Side-chain substitutions in a nanobody against a DUF465 protein

A lone glutamate supplies the only negative charge on the patch of helical surface considered here, among leucines, glutamines and an arginine. The patch belongs to the target, a DUF465 domain-containing protein from Ferrimonas balearica, and the binder is a nanobody. Every structure and outcome described here is computed rather than measured.

Target sequence: MLGEPHDLPHEFPRLANQIDQRTEIDPLFAELSEQYHQIDDEIRRLELAGSPISDQHLQGMKLNRLRLKDQLYDLLTR

Starting nanobody: QVQLQESGGGLVQAGGSLRLSCAASGNTDELWLMGWYRQAPGKEREFVAAINIFGSAAYADSVKGRFTISRDNAKNTVYLQMNSLKPEDTAVYYCASIIWKYWGQGTQVTVSS

Folding the sequences together gives this model.
Amino acid sequence: MLGEPHDLPHEFPRLANQIDQRTEIDPLFAELSEQYHQIDDEIRRLELAGSPISDQHLQGMKLNRLRLKDQLYDLLTR
Amino acid sequence: QVQLQESGGGLVQAGGSLRLSCAASGNTDELWLMGWYRQAPGKEREFVAAINIFGSAAYADSVKGRFTISRDNAKNTVYLQMNSLKPEDTAVYYCASIIWKYWGQGTQVTVSS
Repeated sequence: MLGEPHDLPHEFPRLANQIDQRTEIDPLFAELSEQYHQIDDEIRRLELAGSPISDQHLQGMKLNRLRLKDQLYDLLTR
Repeated sequence: QVQLQESGGGLVQAGGSLRLSCAASGNTDELWLMGWYRQAPGKEREFVAAINIFGSAAYADSVKGRFTISRDNAKNTVYLQMNSLKPEDTAVYYCASIIWKYWGQGTQVTVSS
């Protein structure tokens, strides 16, 4: 859905406690989580504004968001 | 594909400074989150610093206040200014495209007491 948030608790609802715990002790996880939220916020802003940038640029941002999500999942599950 | 080339490593006395550079080439979508990791002998590779394309930076606690990461997007180059170096900073430093898991070859930093 256009403009909907994709923050980590919404993507991984059964892992919310592990997200909180890992964020406190793992600086790489904390940084990747922050980057995920920043890129998700920017994608949402662009989609709500009618995306004034090229489709290829927005697709590249979405690809980075997807890879961040996968890395965060891997870190949460080992 | 992305290629990463580190430079600027060397031997320095404790309290000294070094500036590492990482020249990146390739797909700019893969340069969104750049950073530095380091690996000392017998230890696992650890996160040092990261900087996104907007200039927002983060640091491991062990280097905060001593190291500064920066980037020049026109040159696709990332820098690590390392001040107040300590012997425990001795390691191979790797430039990384963090999201895409691309690594440079590494550059040795040796801090003597």

Residues are numbered sequentially along each chain, not by an antibody scheme. In the starting model, the nanobody's CDR2 loop lies against target residues Glu31, Gln35 and Gln38, while CDR3 covers a second helical stretch from Leu63 to Gln71. CDR1 reaches both stretches, and framework Tyr37 rests on the target's Leu28. Each design is compared with the parent sequence, meaning the best one found up to that point.

Trp100Tyr, in CDR3, reduces predicted binding. The tryptophan lies against the target's Leu63 and Arg67 and forms a hydrogen bond with its Asn64, whereas the tyrosine variant yields no reliable model of the complex. Tyrosine has a smaller ring and a differently placed donor, so it probably cannot serve both purposes.

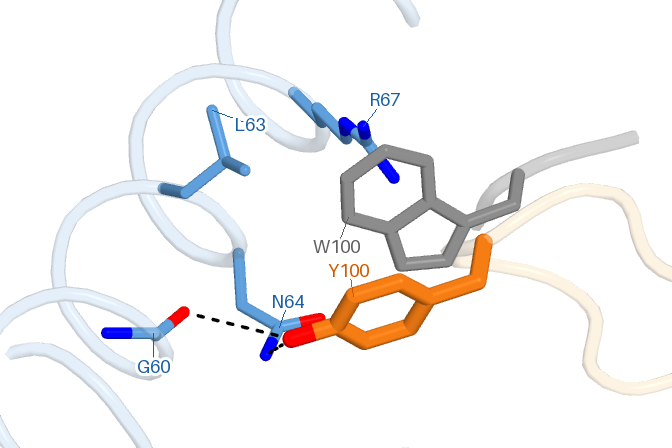
Trp100Tyr near target Gly60, Leu63, Asn64 and Arg67, with the old side chain in gray, the new one in orange and target residues in blue. Throughout, dashed lines are the polar contacts of just the one model drawn; some don't hold up in repeat predictions, and the text doesn't count them.

With Lys101Phe, next along CDR3, the modelled interface deteriorates. The lysine rests against the target's Gln71, and with phenylalanine the nanobody cannot be placed with confidence. A flexible chain with a charged tip may suit this polar neighbour better than a rigid, hydrophobic ring.

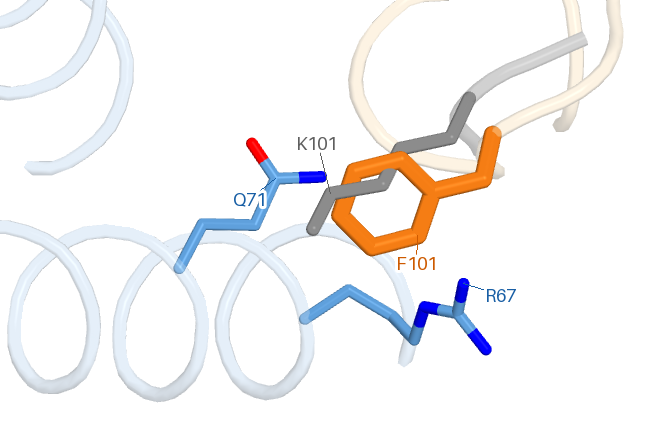
Lys101Phe beside target Arg67 and Gln71.

Leu33Ile, in CDR1, ranks lower than the parent sequence. The leucine sits against the target's Gln35, but the variant's binding arrangement is uncertain. The two side chains are equal in size and similarly hydrophobic, which points to shape as the cause: isoleucine branches closer to the backbone.

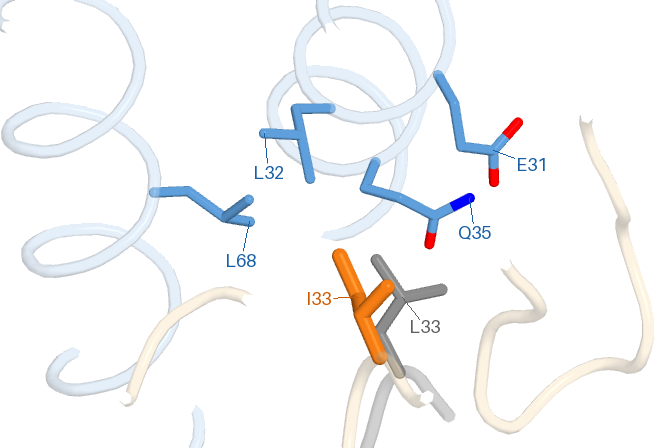
Leu33Ile among target Glu31, Leu32, Gln35 and Leu68.

Predicted affinity falls sharply with Leu33Glu. A carboxylate replaces the hydrocarbon that lay against the target's Gln35, and no dependable pose emerges. Besides losing the leucine's shape, the position gains a charge that is likely costly to shield from water, especially near the target's Glu31.

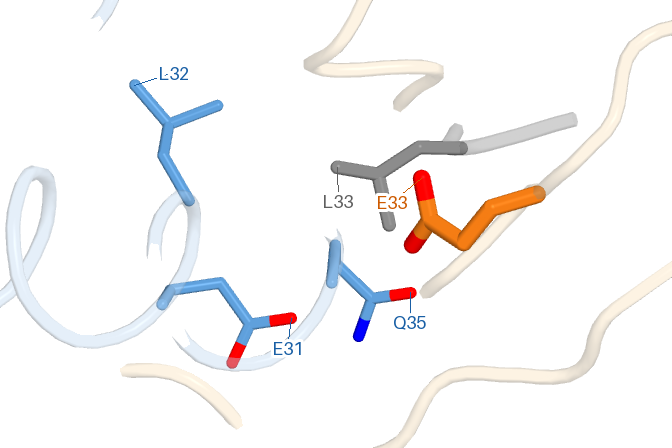
Leu33Glu with target Glu31, Leu32 and Gln35.

Ile99Asp, in CDR3, makes the modelled interaction much weaker. The isoleucine nestles among the target's Asn64, Arg67 and Leu68, while its backbone forms a hydrogen bond with Gln71. Aspartate might seem a natural partner for the arginine, yet the prediction settles on no convincing complex. The position appears to need nonpolar bulk more than an opposite charge.

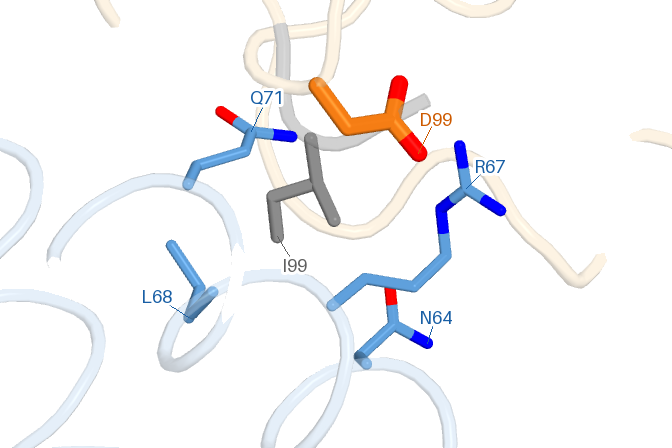
Ile99Asp, with the variant laid onto the earlier design's pose, near target Asn64, Arg67, Leu68 and Gln71.

Asn52Gln, in CDR2, lowers predicted affinity. The asparagine lies against the target's Gln35 and forms hydrogen bonds with both it and Gln38. Glutamine offers the same amide one carbon farther out, and leaves the pose in doubt. Hydrogen bonds depend closely on distance and angle, so the extra length may be enough to spoil them.

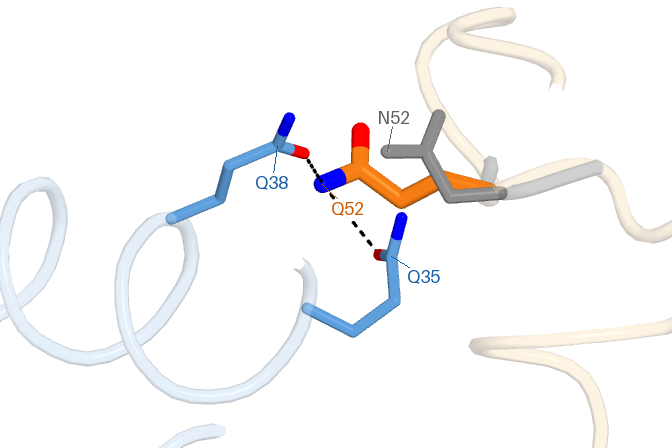
Asn52Gln facing target Gln35 and Gln38.

With Ala50Glu, also in CDR2, predicted binding is greatly reduced. The alanine's methyl group touches the target's Glu31, and the variant has no trustworthy model. The likely problem is that a larger, negative side chain both crowds and repels that glutamate.

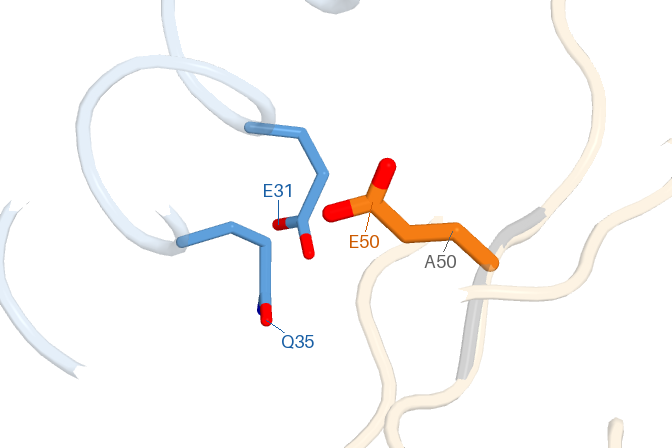
Ala50Glu, with the variant superimposed on the earlier design's pose, beside target Glu31 and Gln35.

Ala58Gly, farther along CDR2, improves the modelled interface greatly. The alanine presses on the target's Glu31, which glycine only grazes. Nearby, the nanobody's Ser56 gains a backbone hydrogen bond to target Gln35 and a hydrogen bond to Gln38, while its Trp32 loses contact with target Met61. Removing the methyl group, or freeing the backbone, plausibly lets CDR2 settle more snugly against the helix. A substitution can thus give up a contact of its own and benefit a neighbour. This design becomes the parent sequence.

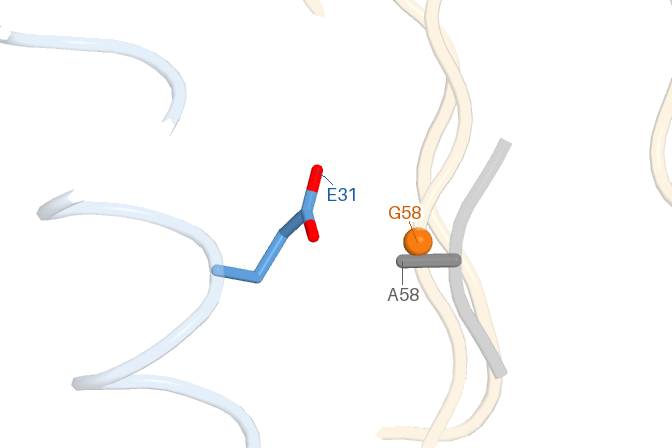
Ala58Gly next to target Glu31.

On this new background, Asn52Ser weakens the modelled interaction. Serine scarcely reaches the target's Gln35 and Gln38, and the asparagine's hydrogen bonds to them disappear. With glutamine apparently too long and serine too short, reach seems to matter as much as polarity.

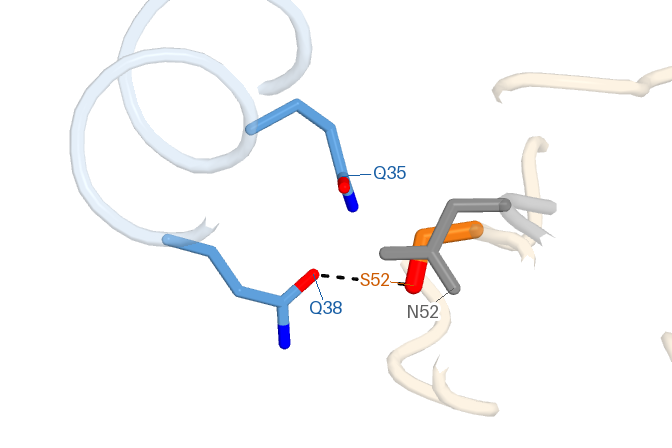
Asn52Ser opposite target Gln35 and Gln38.

Ile98Thr, in CDR3, leaves predicted binding essentially unchanged. The isoleucine only brushes the target's Leu28, Leu32 and Gln71, whereas the threonine meets Leu63 and forms a backbone hydrogen bond with Arg67 in a shifted pose. The nanobody's Asp29 trades its backbone bond to target Asn64 for contacts with Gln56 and His57, and its Glu30 reaches target Leu63. Meanwhile its Ala50 and Trp100 leave target Glu31 and Leu63, respectively. The gains and losses seem to cancel, and the parent sequence keeps Ile98.

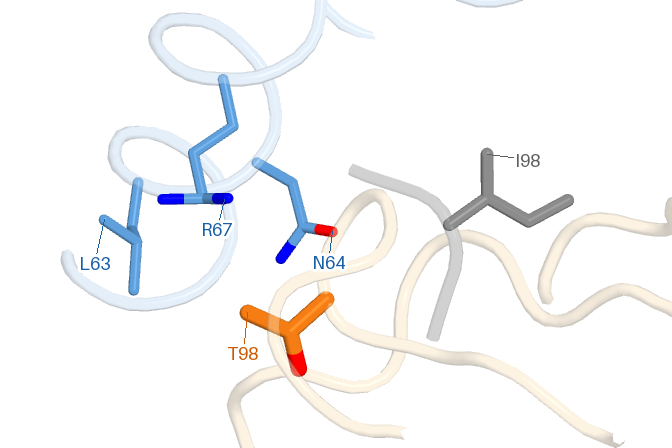
Ile98Thr, with the old binder laid onto the new pose, near target Leu63, Asn64 and Arg67.

Asn52His ranks far lower than the parent sequence. The asparagine's bonds to the target's Gln35 and Gln38 give way to a complex that cannot be modelled with assurance. Histidine can donate and accept hydrogen bonds, but its bulkier ring probably cannot present those groups where the small amide does.

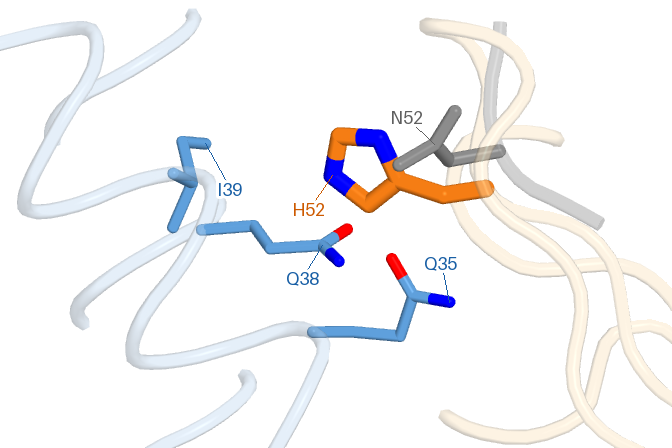
Asn52His with target Gln35, Gln38 and Ile39.

Predicted affinity holds about level with Trp32Ile, in CDR1. In the parent sequence, the tryptophan spans the target's Gln35, Ile39 and Asn64, and isoleucine retains only the Asn64 contact. That so much surface can go at no clear cost suggests the large ring is not essential. The substitution is not carried forward.

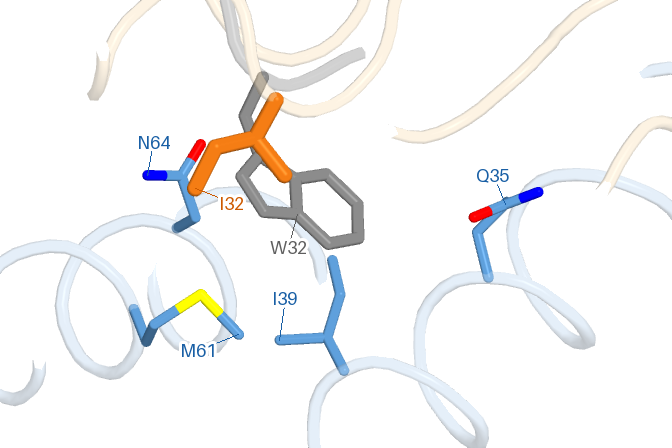
Trp32Ile among target Gln35, Ile39, Met61 and Asn64.

The modelled interface deteriorates badly with Gly58Tyr. Glycine leaves the target's Glu31 almost untouched, and putting an aromatic ring there produces no credible pose. Since even alanine does worse than glycine, this part of CDR2 seems to have little room for any side chain, or to need glycine's flexibility.

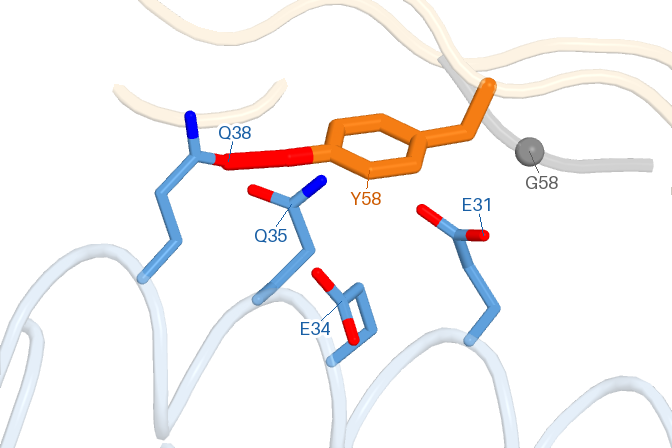
Gly58Tyr alongside target Glu31, Glu34, Gln35 and Gln38.

Ala57Pro, in CDR2, ranks about level with the parent sequence. Both residues make only glancing contact with the target's Glu31, although with proline the nanobody's Ser56 loses its backbone hydrogen bond to target Gln35. The loop appears to tolerate the stiffer residue, and that bond alone is probably not decisive. Ala57 stays.

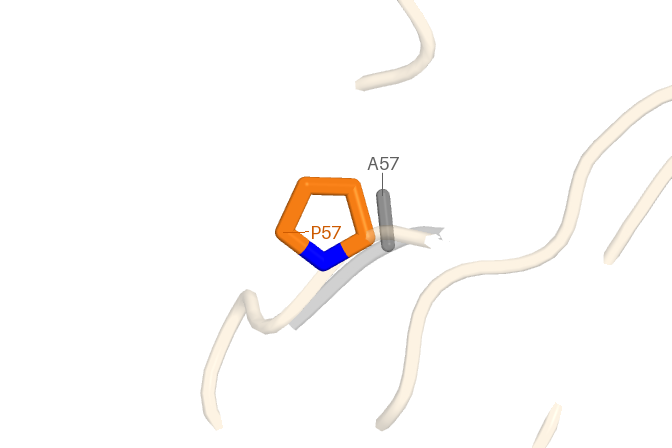
Ala57Pro, with no target residue close enough to be drawn.

Leu33Asn makes predicted binding much weaker. The asparagine keeps the leucine's contact with the target's Gln35 and adds a hydrogen bond to it. The nanobody's Trp32 also picks up target His57 and Met61, while its Ser56 loses the backbone bond to Gln35. These contacts do not account for so large a drop. One possibility is that the new bond fails to repay the loss of leucine's well-fitted nonpolar surface.

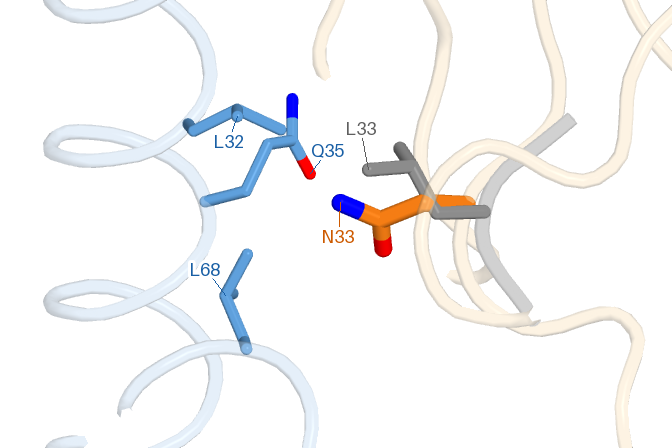
Leu33Asn near target Leu32, Gln35 and Leu68.

With Trp32Tyr, predicted affinity rises. Tyrosine keeps the tryptophan's contacts with the target's Ile39 and Asn64 but releases Gln35, and the nanobody's Asp29 now comes to rest on target Gly60. The smaller ring may let CDR1 sit closer while still reaching Ile39, which isoleucine at this position does not do. This design, carrying Ala58Gly + Trp32Tyr, becomes the parent sequence.

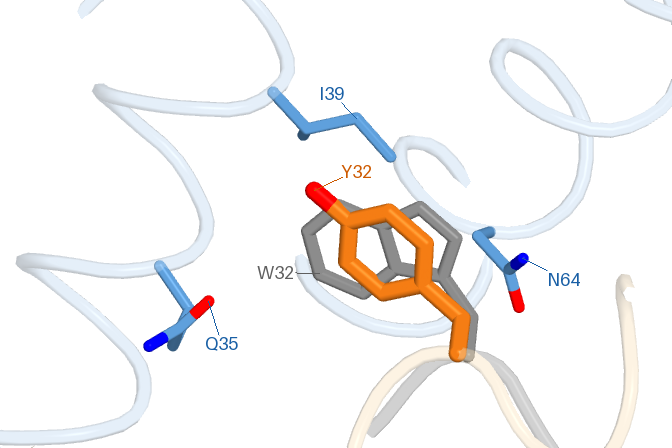
Trp32Tyr with target Gln35, Ile39 and Asn64.

Leu33Ile, now made alongside Tyr32 and Gly58, ranks far lower. The isoleucine touches the target's Gln35, as leucine does, and also reaches Leu68, but the nanobody's Asp29 loses its contact with target Gly60. Branching near the backbone may nudge CDR1 out of place. Isoleucine falls short on both backgrounds, so an added hydrophobic contact is no guarantee of a better design.

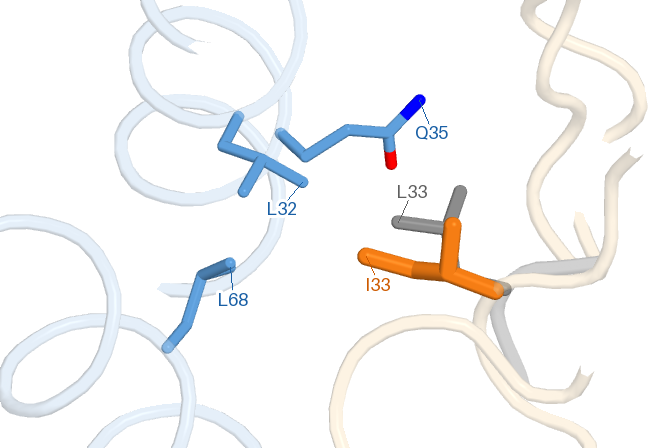
Leu33Ile in the Tyr32 and Gly58 background, near target Leu32, Gln35 and Leu68.

The best design overall is Trp32Tyr + Ala58Gly. It ranks far higher than the starting nanobody, and its interface is predicted with confidence.

Final nanobody: QVQLQESGGGLVQAGGSLRLSCAASGNTDELYLMGWYRQAPGKEREFVAAINIFGSAGYADSVKGRFTISRDNAKNTVYLQMNSLKPEDTAVYYCASIIWKYWGQGTQVTVSS

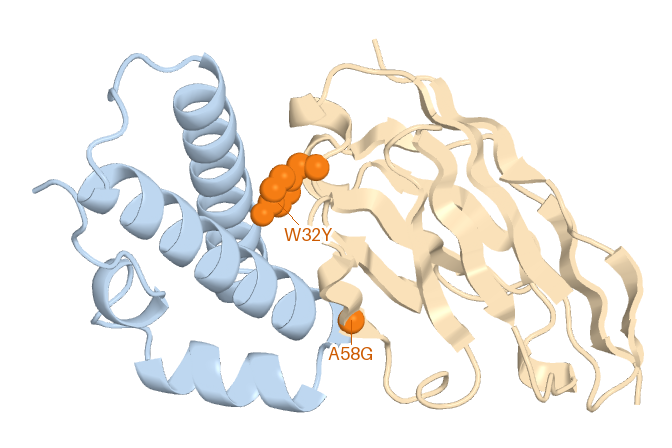
The whole final complex, with the target in pale blue, the nanobody in pale orange and the side chains that differ from the start as orange spheres.

Around the target's Glu31, the predictions favor very small nanobody residues: alanine at position 50 and glycine at 58. The target's Gln35 and Gln38 are best served by the short amide of the nanobody's Asn52, with Ser56 also bonding to Gln38. In the final model, framework Tyr37, Phe47 and Ala60 together cover the target's Pro27 and Leu28, though these positions are not varied.

In CDR1, the predictions favor leucine at position 33, against target Gln35, and tyrosine at 32, bridging target Ile39 and Asn64, with the Asp29 backbone also bonding to Asn64. In CDR3, they favor nonpolar Ile99 against target Arg67 and Leu68, the large ring and hydrogen-bond donor of Trp100 at target Leu63 and Asn64, and flexible Lys101 beside target Gln71. Nanobody positions 57 and 98 accept the substitutions tried without a predicted gain.

The models argue against acidic side chains at nanobody positions 33, 50 and 99, against bulk at 58, and against phenylalanine at 101. They also disfavor seemingly conservative swaps at 33, 52 and 100, where the exact shape and reach of the side chain appear to matter as much as its chemical class.